The target is the Spx/MgsR family RNA polymerase-binding regulatory protein from Helicobacter.

Target sequence: MIKIYGIKNCNSMKKAFVFLDNLGIKYEFVDFKKCVISKEFVEKIINLRSIESVVNTKGTTFRKLKDFGLFGDLSGVNAEIIASNPALIKRPLIVKFSKDCNLDSIESVFIGLNEMEKLKA

Starting nanobody, numbered sequentially rather than by an antibody scheme: QVQLVESGGGLVQAGGSLRLSCAVSGRTLNILTMGWFRQAPGKEREFVATILWSSGTALYADSVKGRFTISRDTAKNMVFLQMNSLKIEDTALYYCAVDGYDLDDDSSDSDPTIYWGQGTQVTVSS

This is the structural model for those sequences.
């Protein structure tokens, strides 16, 4: 099972949907606008990758939340802040599950459009 | 339109306490974070306290740690600021702010937006 996380009407997400559809890959879209993601899920993704891979430090969300007092720089960003503000996550976030969509079944994590070519394998 | 209504400001002697309240209404929001900011005359608006909506975890400016407490009521979409041991330098216009997704706006699936209240005045006298 593949889940793709992000915002539906985002340019990167639109490209990601087209890419997955062209490959015939079945997926479930998880909309950050409507769905809650857990701190534990974010912790798992960070452990499999890194905080630097997960967090978009170049976007307006990072600056906005810094000004909102959530952190001073990336070192102050943790899983709880990210789970509460998932727009901090680089889009698309793509998670492949081996069976059920629980934390123990995460096989692989792909972050951003540049990593989507890895899904062909 | 999203509305934030602050209340609870006023005049208080140094060492005293005040409790600010803020309610979000007008639109259905998926609230991510709420916070309090303040602006003293001749100064820029500064961060006071913020609360992560889902967890209730609070973050504070160094100048208010140990004196101010932010809390929330998720059922009523309200945030509160308990201000104890008030100092003259706490005198400011206090703003409530919310960061969230407007769920009533199906035409926009963009990133969340910050909405600001009008502010409530807190004046600390000697």
């Amino acid at each position: 099972m593949i889940k793709i996380y992000g915002i539906k009407n985002c340019n990167s997400m639109k490209k990601a949907f087209v890419f997955l559809d062209n490959l015939g890959i079945k997926y479930e879209f998880v909309d950050f606008k409507k769905c809650v993601i857990s701190k534990e899920f974010v912790e798992k993704i960070i452990n499999l990758r890194s905080i630097e891979s997960v967090v978009n430090t170049k976007g307006t969300t990072f600056r906005k939340l810094k000004d909102f007092g959530l952190f001073g720089d990336l070192s102050g960003v943790n899983a709880e802040i990210i789970a509460s503000n998932p727009a901090l996550i680089k889009r698309p976030l793509i998670v492949k599950f081996s069976k059920d969509c629980n934390l123990d079944s995460i096989e692989s994590v792909f972050i951003g459009l540049n990593e989507m070519e890895k899904l062909k394998a | 339109q999203v509305q934030l209504v602050e209340s609870g400001g006023g005049l208080v002697q140094a060492g005293g306490s005040l409790r600010l309240s803020c309610a979000v209404s007008g639109r259905t929001l998926n609230i991510l974070t709420m916070g309090w900011f303040r602006q003293a005359p001749g100064k820029e608006r500064e961060f006071v306290a913020t609360i992560l909506w889902s967890s209730g975890t609070a973050l504070y400016a160094d100048s208010v740690k140990g004196r101010f407490t932010i809390s929330r009521d998720t059922a009523k979409n309200m945030v509160f600021l308990q201000m104890n041991s008030l100092k003259i330098e706490d005198t400011a216009l206090y703003y409530c702010a919310v960061d969230g997704y407007d769920l009533d706006d199906d035409s926009s699936d963009s990133d969340p937006t910050i909405y600001w209240g009008q502010g409530t005045q807190v004046t600390v006298s000697s």

All structures and effects described here come from a structure prediction model, and no binding has been measured.

## Design 1: late CDR3

The double substitution p.Asp111Asn/p.Pro112Glu is expected to reduce affinity relative to the starting nanobody, which remains the reference. Binder Asp111 forms a salt bridge with target Arg91, which neutral Asn cannot maintain. Glu112 keeps a backbone hydrogen bond to target Lys64 but trades the proline's contact with target Ala87 for a hydrogen bond to Thr61. The salt bridge from binder Asp99 to target Lys64 also disappears, suggesting a wider shift in the loop. Either substitution could be responsible.

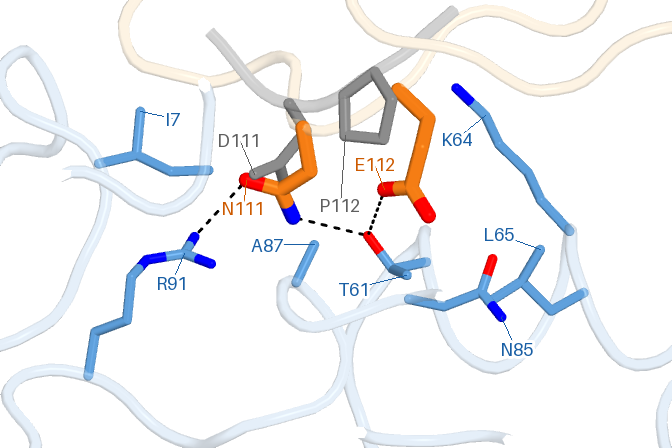
Binder p.Asp111Asn/p.Pro112Glu near target Thr61, Lys64, Ala87 and Arg91, with old side chains gray, new ones orange and target residues blue. The close-ups each come from a single predicted structure, whose polar contacts are dashed; the text counts only contacts that most of the models share.

## Design 2: an aromatic ring in CDR3

On its own, p.Tyr101Trp is expected to enhance affinity. Binder Tyr101 lies against target Ile7, Phe32 and Lys33, and Trp keeps these partners while also reaching Pro86. The larger indole ring probably covers this mostly nonpolar patch more fully, outweighing contacts lost by binder Ser108 and Asp109. This design becomes the reference.

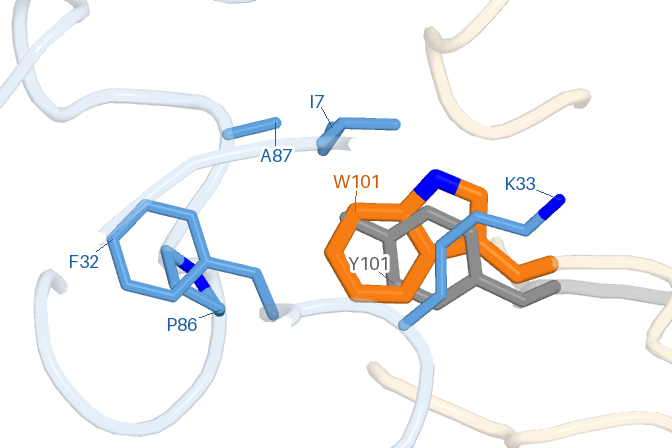
Binder p.Tyr101Trp beside target Ile7, Phe32, Lys33 and Pro86.

## Design 3: positions 102 and 107

With p.Asp102Leu/p.Ser107Asn, predicted affinity is essentially unchanged. Before and after, binder residue 102 only grazes target Lys33, and residue 107 only grazes target Asn9. Both seem too peripheral for these side chains to matter. Binder Leu103 loses its contact with target Lys33 at no evident cost, and the reference stands.

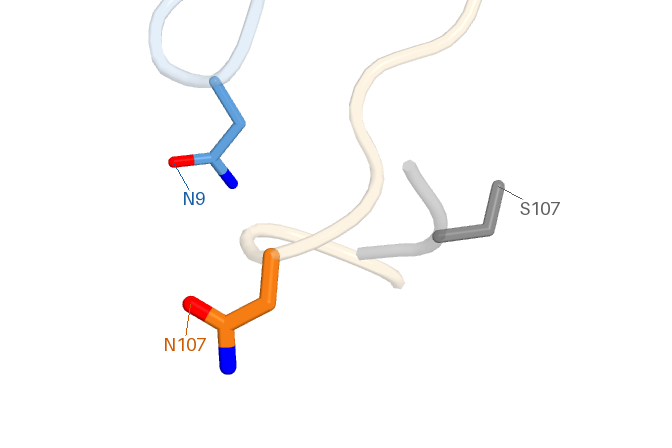
Binder p.Ser107Asn near target Asn9, with the old binder superimposed on the new pose.

## Design 4: polar residues in CDR2 and CDR3

Combining p.Leu52Asn/p.Asp105Thr/p.Ile114Thr is expected to reduce affinity sharply, and none is kept. Binder Leu52 nestles among target Leu70, Glu80, Ile81 and Ser84, whereas Asn retains only Ser84, to which it hydrogen-bonds. Thr114 still meets target Phe68 but exchanges packing against Lys64 for a hydrogen bond. Binder residue 105 has little contact in either form. The new polar bonds probably fail to repay the lost nonpolar burial, although no substitution is isolated.

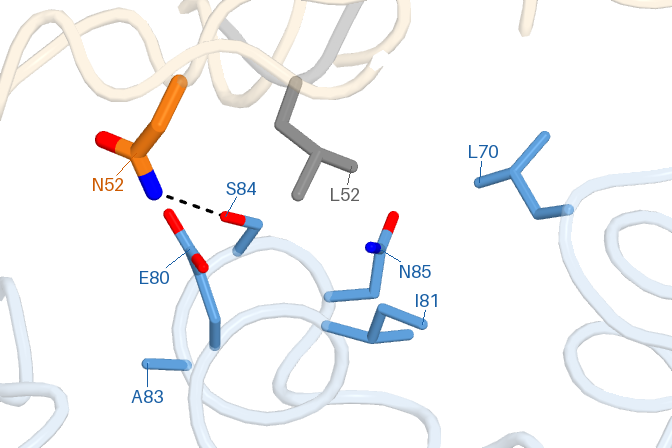
Binder p.Leu52Asn among target Leu70, Glu80, Ile81 and Ser84.

## Design 5: positions 33 and 107

The pair p.Thr33Asn/p.Ser107Gly is expected to enhance affinity, and both enter the reference. Like Thr, binder Asn33 touches target Phe68 and hydrogen-bonds to Asn85, but it also reaches Leu70. Binder Thr50 now rests against target Phe68 and bonds to its backbone. Gly107 gains a backbone hydrogen bond to target Asn9, perhaps through glycine's greater conformational freedom. The comparison cannot divide the credit between the substitutions.

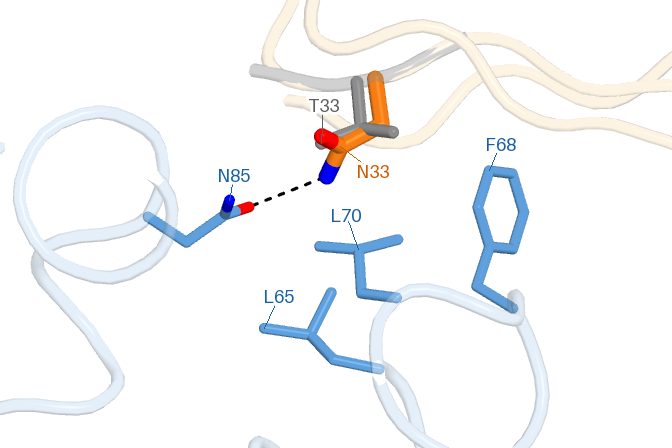
Binder p.Thr33Asn with target Leu65, Phe68, Leu70 and Asn85.

## Design 6: positions 33, 101 and 102

A large reduction in affinity is expected from p.Asn33Phe/p.Trp101Asp/p.Asp102Tyr, so the reference is retained. The model cannot place this binder reliably, leaving only the old contacts to interpret. The Phe side chain cannot reproduce the hydrogen bond from binder Asn33 to target Asn85. Asp101 puts a small, charged group in place of the ring that covered target Ile7, Phe32 and Pro86. Both are plausible causes, and a contribution from binder Tyr102 cannot be excluded.

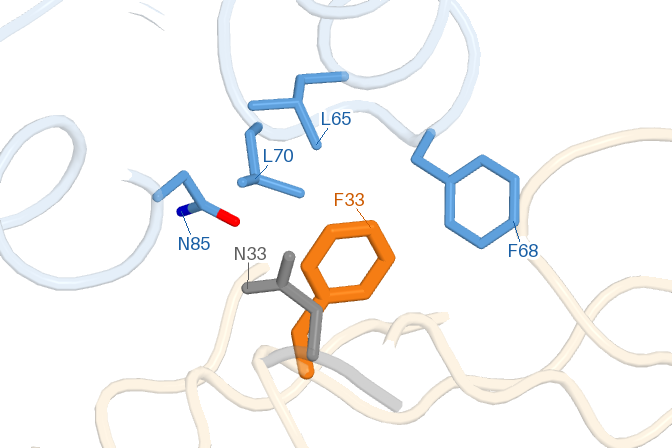
Binder p.Asn33Phe shown with target Leu65, Phe68, Leu70 and Asn85.

## Design 7: CDR1 and CDR2 together

Introducing p.Asn30Arg/p.Ser54Arg/p.Ser55Thr is expected to enhance affinity. Binder Asn30 hydrogen-bonds to the target backbone at Lys33, and Arg extends this bonding to Phe32 and Cys35 while lying along Lys33. Arg54 gives up a bond to target Ser84 but reaches Val36 and the backbone of Ile37. Thr55 preserves the hydrogen bond to target Glu80 and adds packing there.

Arginine's long reach and several hydrogen-bond donors suit exposed backbone carbonyls, which may explain why it fits beside a lysine-bearing loop. The gain belongs to the set, and all three substitutions join the reference.

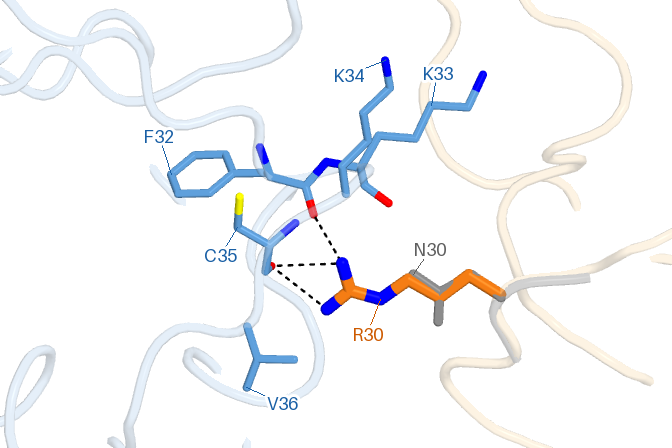
Binder p.Asn30Arg alongside the target segment from Phe32 to Val36.

## Design 8: acidic residues in CDR3

Predicted affinity holds roughly steady with p.Asp109His/p.Asp111Gln, and neither is adopted. His109 loses the contact with target Asn9, while Gln111 loses both the hydrogen bond to target Thr61 and the salt bridge to Arg91. A new backbone hydrogen bond from binder Asp102 to target Lys33 may compensate. The salt bridge thus appears dispensable here, which cautions against blaming it alone for design 1.

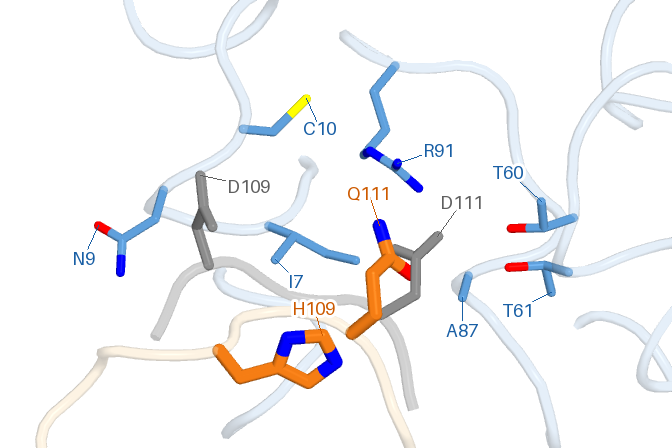
Binder p.Asp109His/p.Asp111Gln near target Asn9, Thr61 and Arg91.

## Design 9: positions 30, 33 and 52

The set p.Arg30Lys/p.Asn33Arg/p.Leu52Val is expected to reduce affinity greatly and is discarded. Lys30 still bonds to the target backbone at Phe32 and Cys35, but no longer at Lys33. Arg33 stays against target Phe68 and Leu70 without bonding to Asn85. The shorter Val52 falls away from target Leu70 and Glu80, and binder Thr50 and Thr55 lose hydrogen bonds too. These losses may add up, and even conservative exchanges can alter reach and geometry.

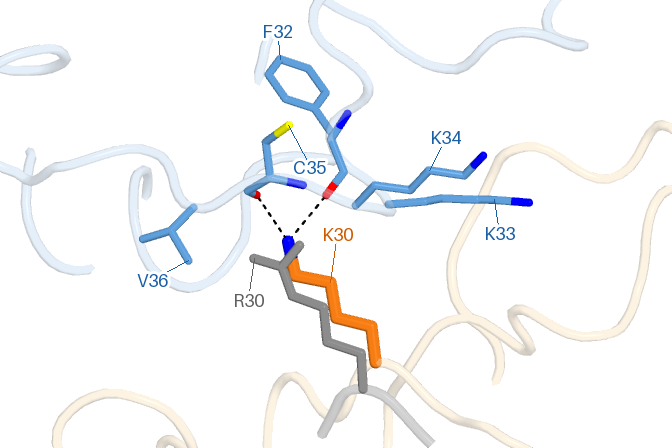
Binder p.Arg30Lys beside target Phe32, Lys33 and Cys35.

## Design 10: position 107 alone

No appreciable change in affinity is expected from p.Gly107Tyr. In the current reference, binder Gly107 only brushes target Asn9, and Tyr finds no lasting partner. Tolerance of so different a residue suggests that the bond seen here in design 5 is not essential. Gly stays.

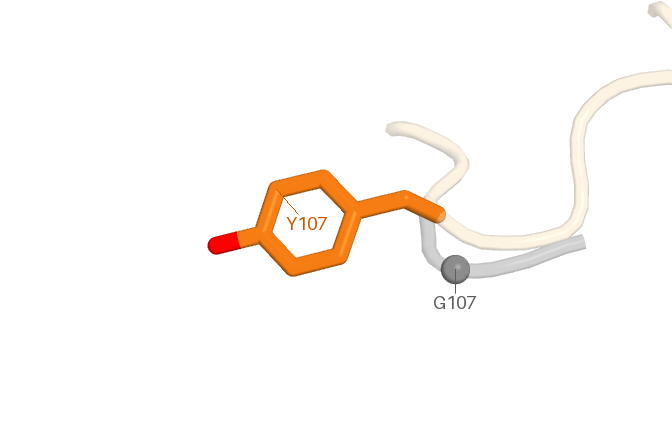
Binder p.Gly107Tyr, with no target residue close enough to be drawn.

## Design 11: position 114 alone

The substitution p.Ile114Met leaves predicted affinity about the same. Met lies against target Lys64 and Phe68 just as Ile does, so either nonpolar side chain seems adequate to cover this surface. The reference keeps Ile.

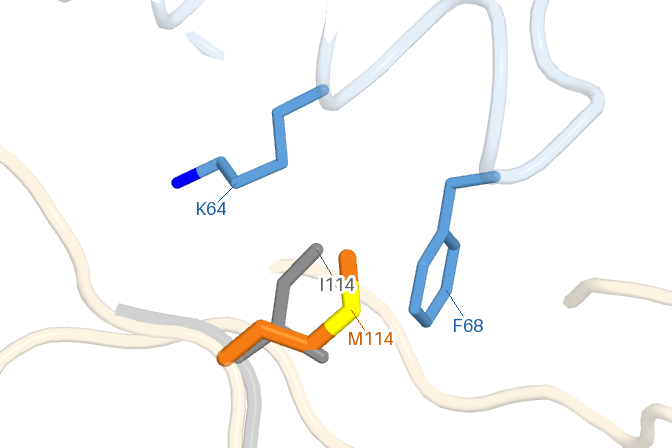
Binder p.Ile114Met against target Lys64 and Phe68.

## Design 12: leucines in CDR1 and CDR2

For p.Leu32Ile/p.Leu52Phe, the expectation is a steep reduction in affinity, and both leucines are retained. Binder residue 32 remains marginal to target Ser84 and Asn85. Phe52 keeps target Leu70 and Glu80 and adds Ile81 and Ser84, but binder Asn33 loses its packing against target Leu70, as does binder Thr55 against target Glu80. The ring may crowd its neighbors, or the branching of Ile32 may disturb CDR1. The contacts do not settle the cause.

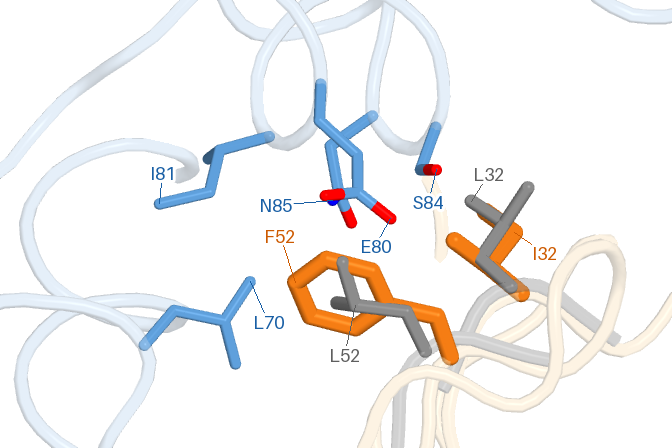
Binder p.Leu32Ile/p.Leu52Phe with target Leu70, Glu80, Ile81, Ser84 and Asn85.

## Design 13: position 105 alone

Lengthening an acidic side chain through p.Asp105Glu has little effect on predicted affinity. The backbone hydrogen bond from binder Asp105 to target Lys33 fades to a glancing contact, suggesting that it contributes little. The reference is unchanged.

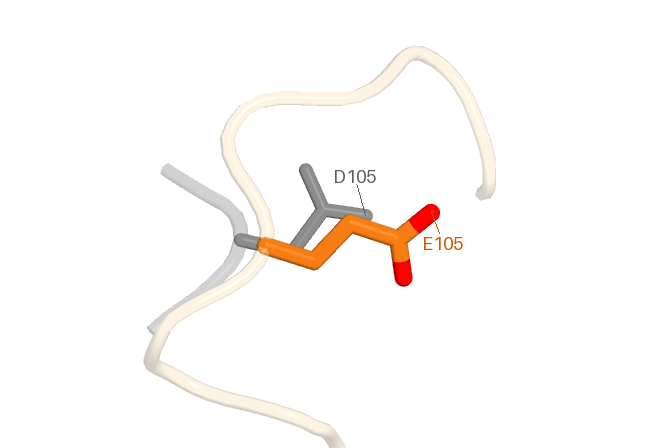
Binder p.Asp105Glu, with no target residue within drawing distance.

## Design 14: position 100 alone

The substitution p.Gly100Ala is expected to be neutral for affinity and is not carried forward. Neither residue touches the target consistently, and the loop apparently accommodates the added methyl group.

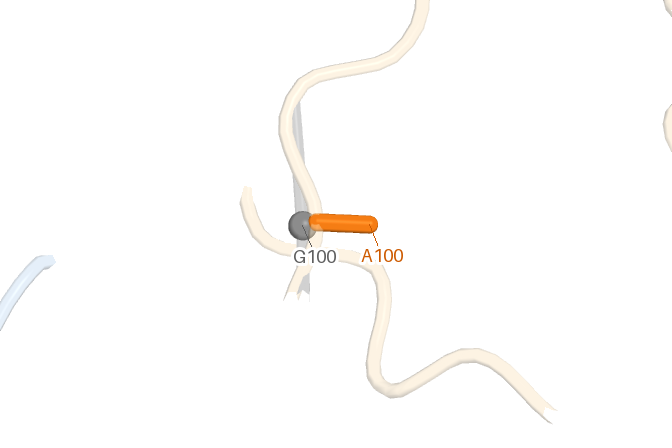
Binder p.Gly100Ala, with no target residue near enough to appear.

## Design 15: position 109 alone

After p.Asp109Val, predicted affinity stays close to that of the reference, which keeps Asp. Val gives up the contact with target Asn9 and merely skims Lys33. Together with design 8, this suggests that binder position 109 needs neither that contact nor a negative charge.

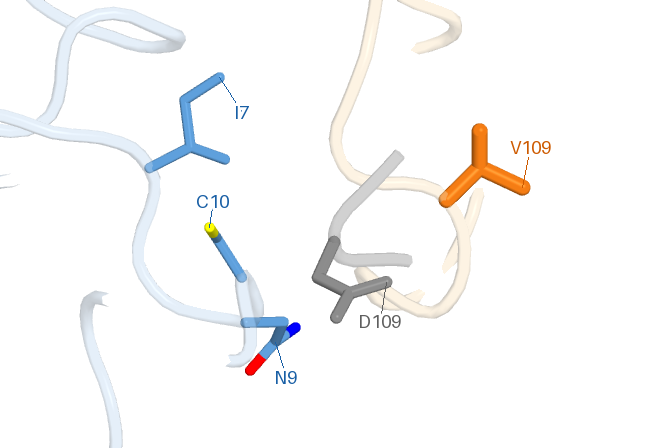
Binder p.Asp109Val near target Ile7, Asn9 and Cys10.

## Design 16: positions 50, 103 and 112

Together, p.Thr50Ile/p.Leu103Lys/p.Pro112Ala are expected to reduce affinity, so none is adopted. Ile50 still touches target Phe68 and Leu70 but lacks the hydroxyl that bonds to the Phe68 backbone. Lys103 loses contact with target Lys33, and Ala112 exchanges contact with target Ala87 for a backbone hydrogen bond to Lys64. Binder Trp101 also parts from target Ile7, and binder Phe47 from target Phe68. As in design 1, removing the proline may loosen CDR3, although the missing hydroxyl is an equally plausible cause.

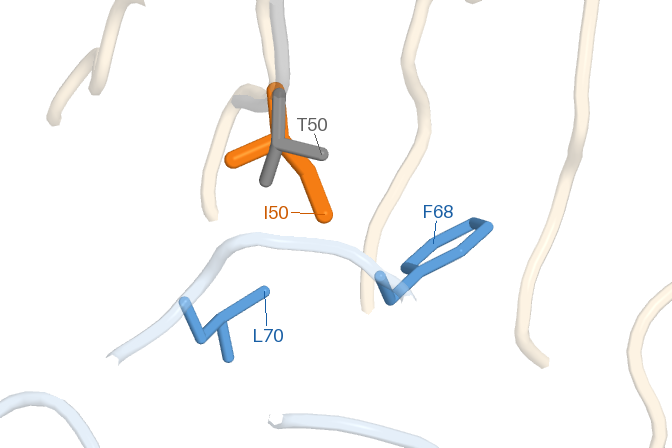
Binder p.Thr50Ile beside target Phe68 and Leu70.

## Design 17: position 102 alone

Removing a charge with p.Asp102Asn is expected to leave affinity much as it is. Either residue makes only faint contact with target Lys33, consistent with design 3. A new contact between binder Arg54 and target Ala83 brings no evident benefit, and Asp remains.

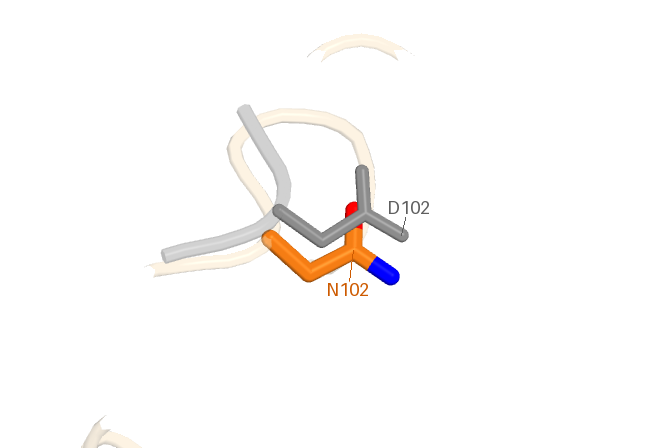
Binder p.Asp102Asn, with no target residue close enough to show.

## The resulting nanobody

Design 7 is the best overall and is expected to enhance affinity greatly over the starting nanobody. It carries p.Asn30Arg/p.Thr33Asn/p.Ser54Arg/p.Ser55Thr/p.Tyr101Trp/p.Ser107Gly, and its interface is predicted with confidence.

Final sequence: QVQLVESGGGLVQAGGSLRLSCAVSGRTLRILNMGWFRQAPGKEREFVATILWRTGTALYADSVKGRFTISRDTAKNMVFLQMNSLKIEDTALYYCAVDGWDLDDDGSDSDPTIYWGQGTQVTVSS

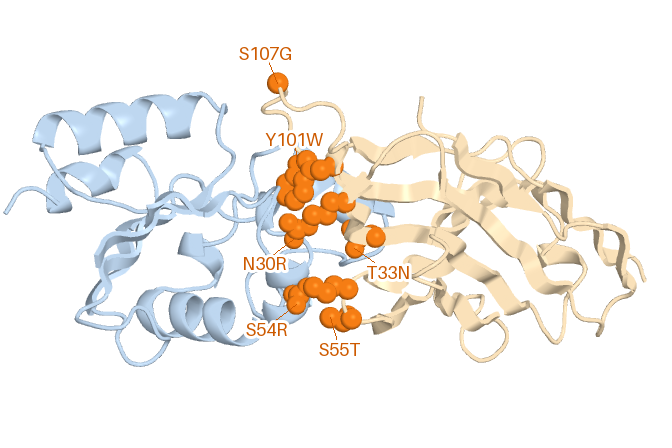
The whole final complex, with the target pale blue, the binder pale orange and side chains that differ from the start as orange spheres.

## What the target wants from a binder

The predictions favor a close-fitting cover over target Phe68 and Leu70. Binder Phe37, Phe47, Leu52, Leu59 and Ile114 supply nonpolar surface, with Met also acceptable at 114. Binder Asn33 and Thr50 combine packing there with hydrogen bonds to target Asn85 and the Phe68 backbone, respectively.

Over target Ile7, Phe32, Lys33 and Pro86, they favor the large ring of binder Trp101, the only gain traced to a single substitution. Binder Arg30 and Arg54, which reach the target backbone from Phe32 to Ile37, are favored as a group with Thr55, which joins binder Thr57 in bonding to target Glu80.

Binder positions 100, 102, 105, 107 and 109 tolerate single substitutions without benefit. The changes to avoid are those that replace Leu52 or Pro112, put a bulky residue at 33, remove the hydroxyl at 50 or exchange the ring at 101 for a small acid. Each accompanies reduced predicted affinity, though always alongside other substitutions, so their individual costs remain inferences.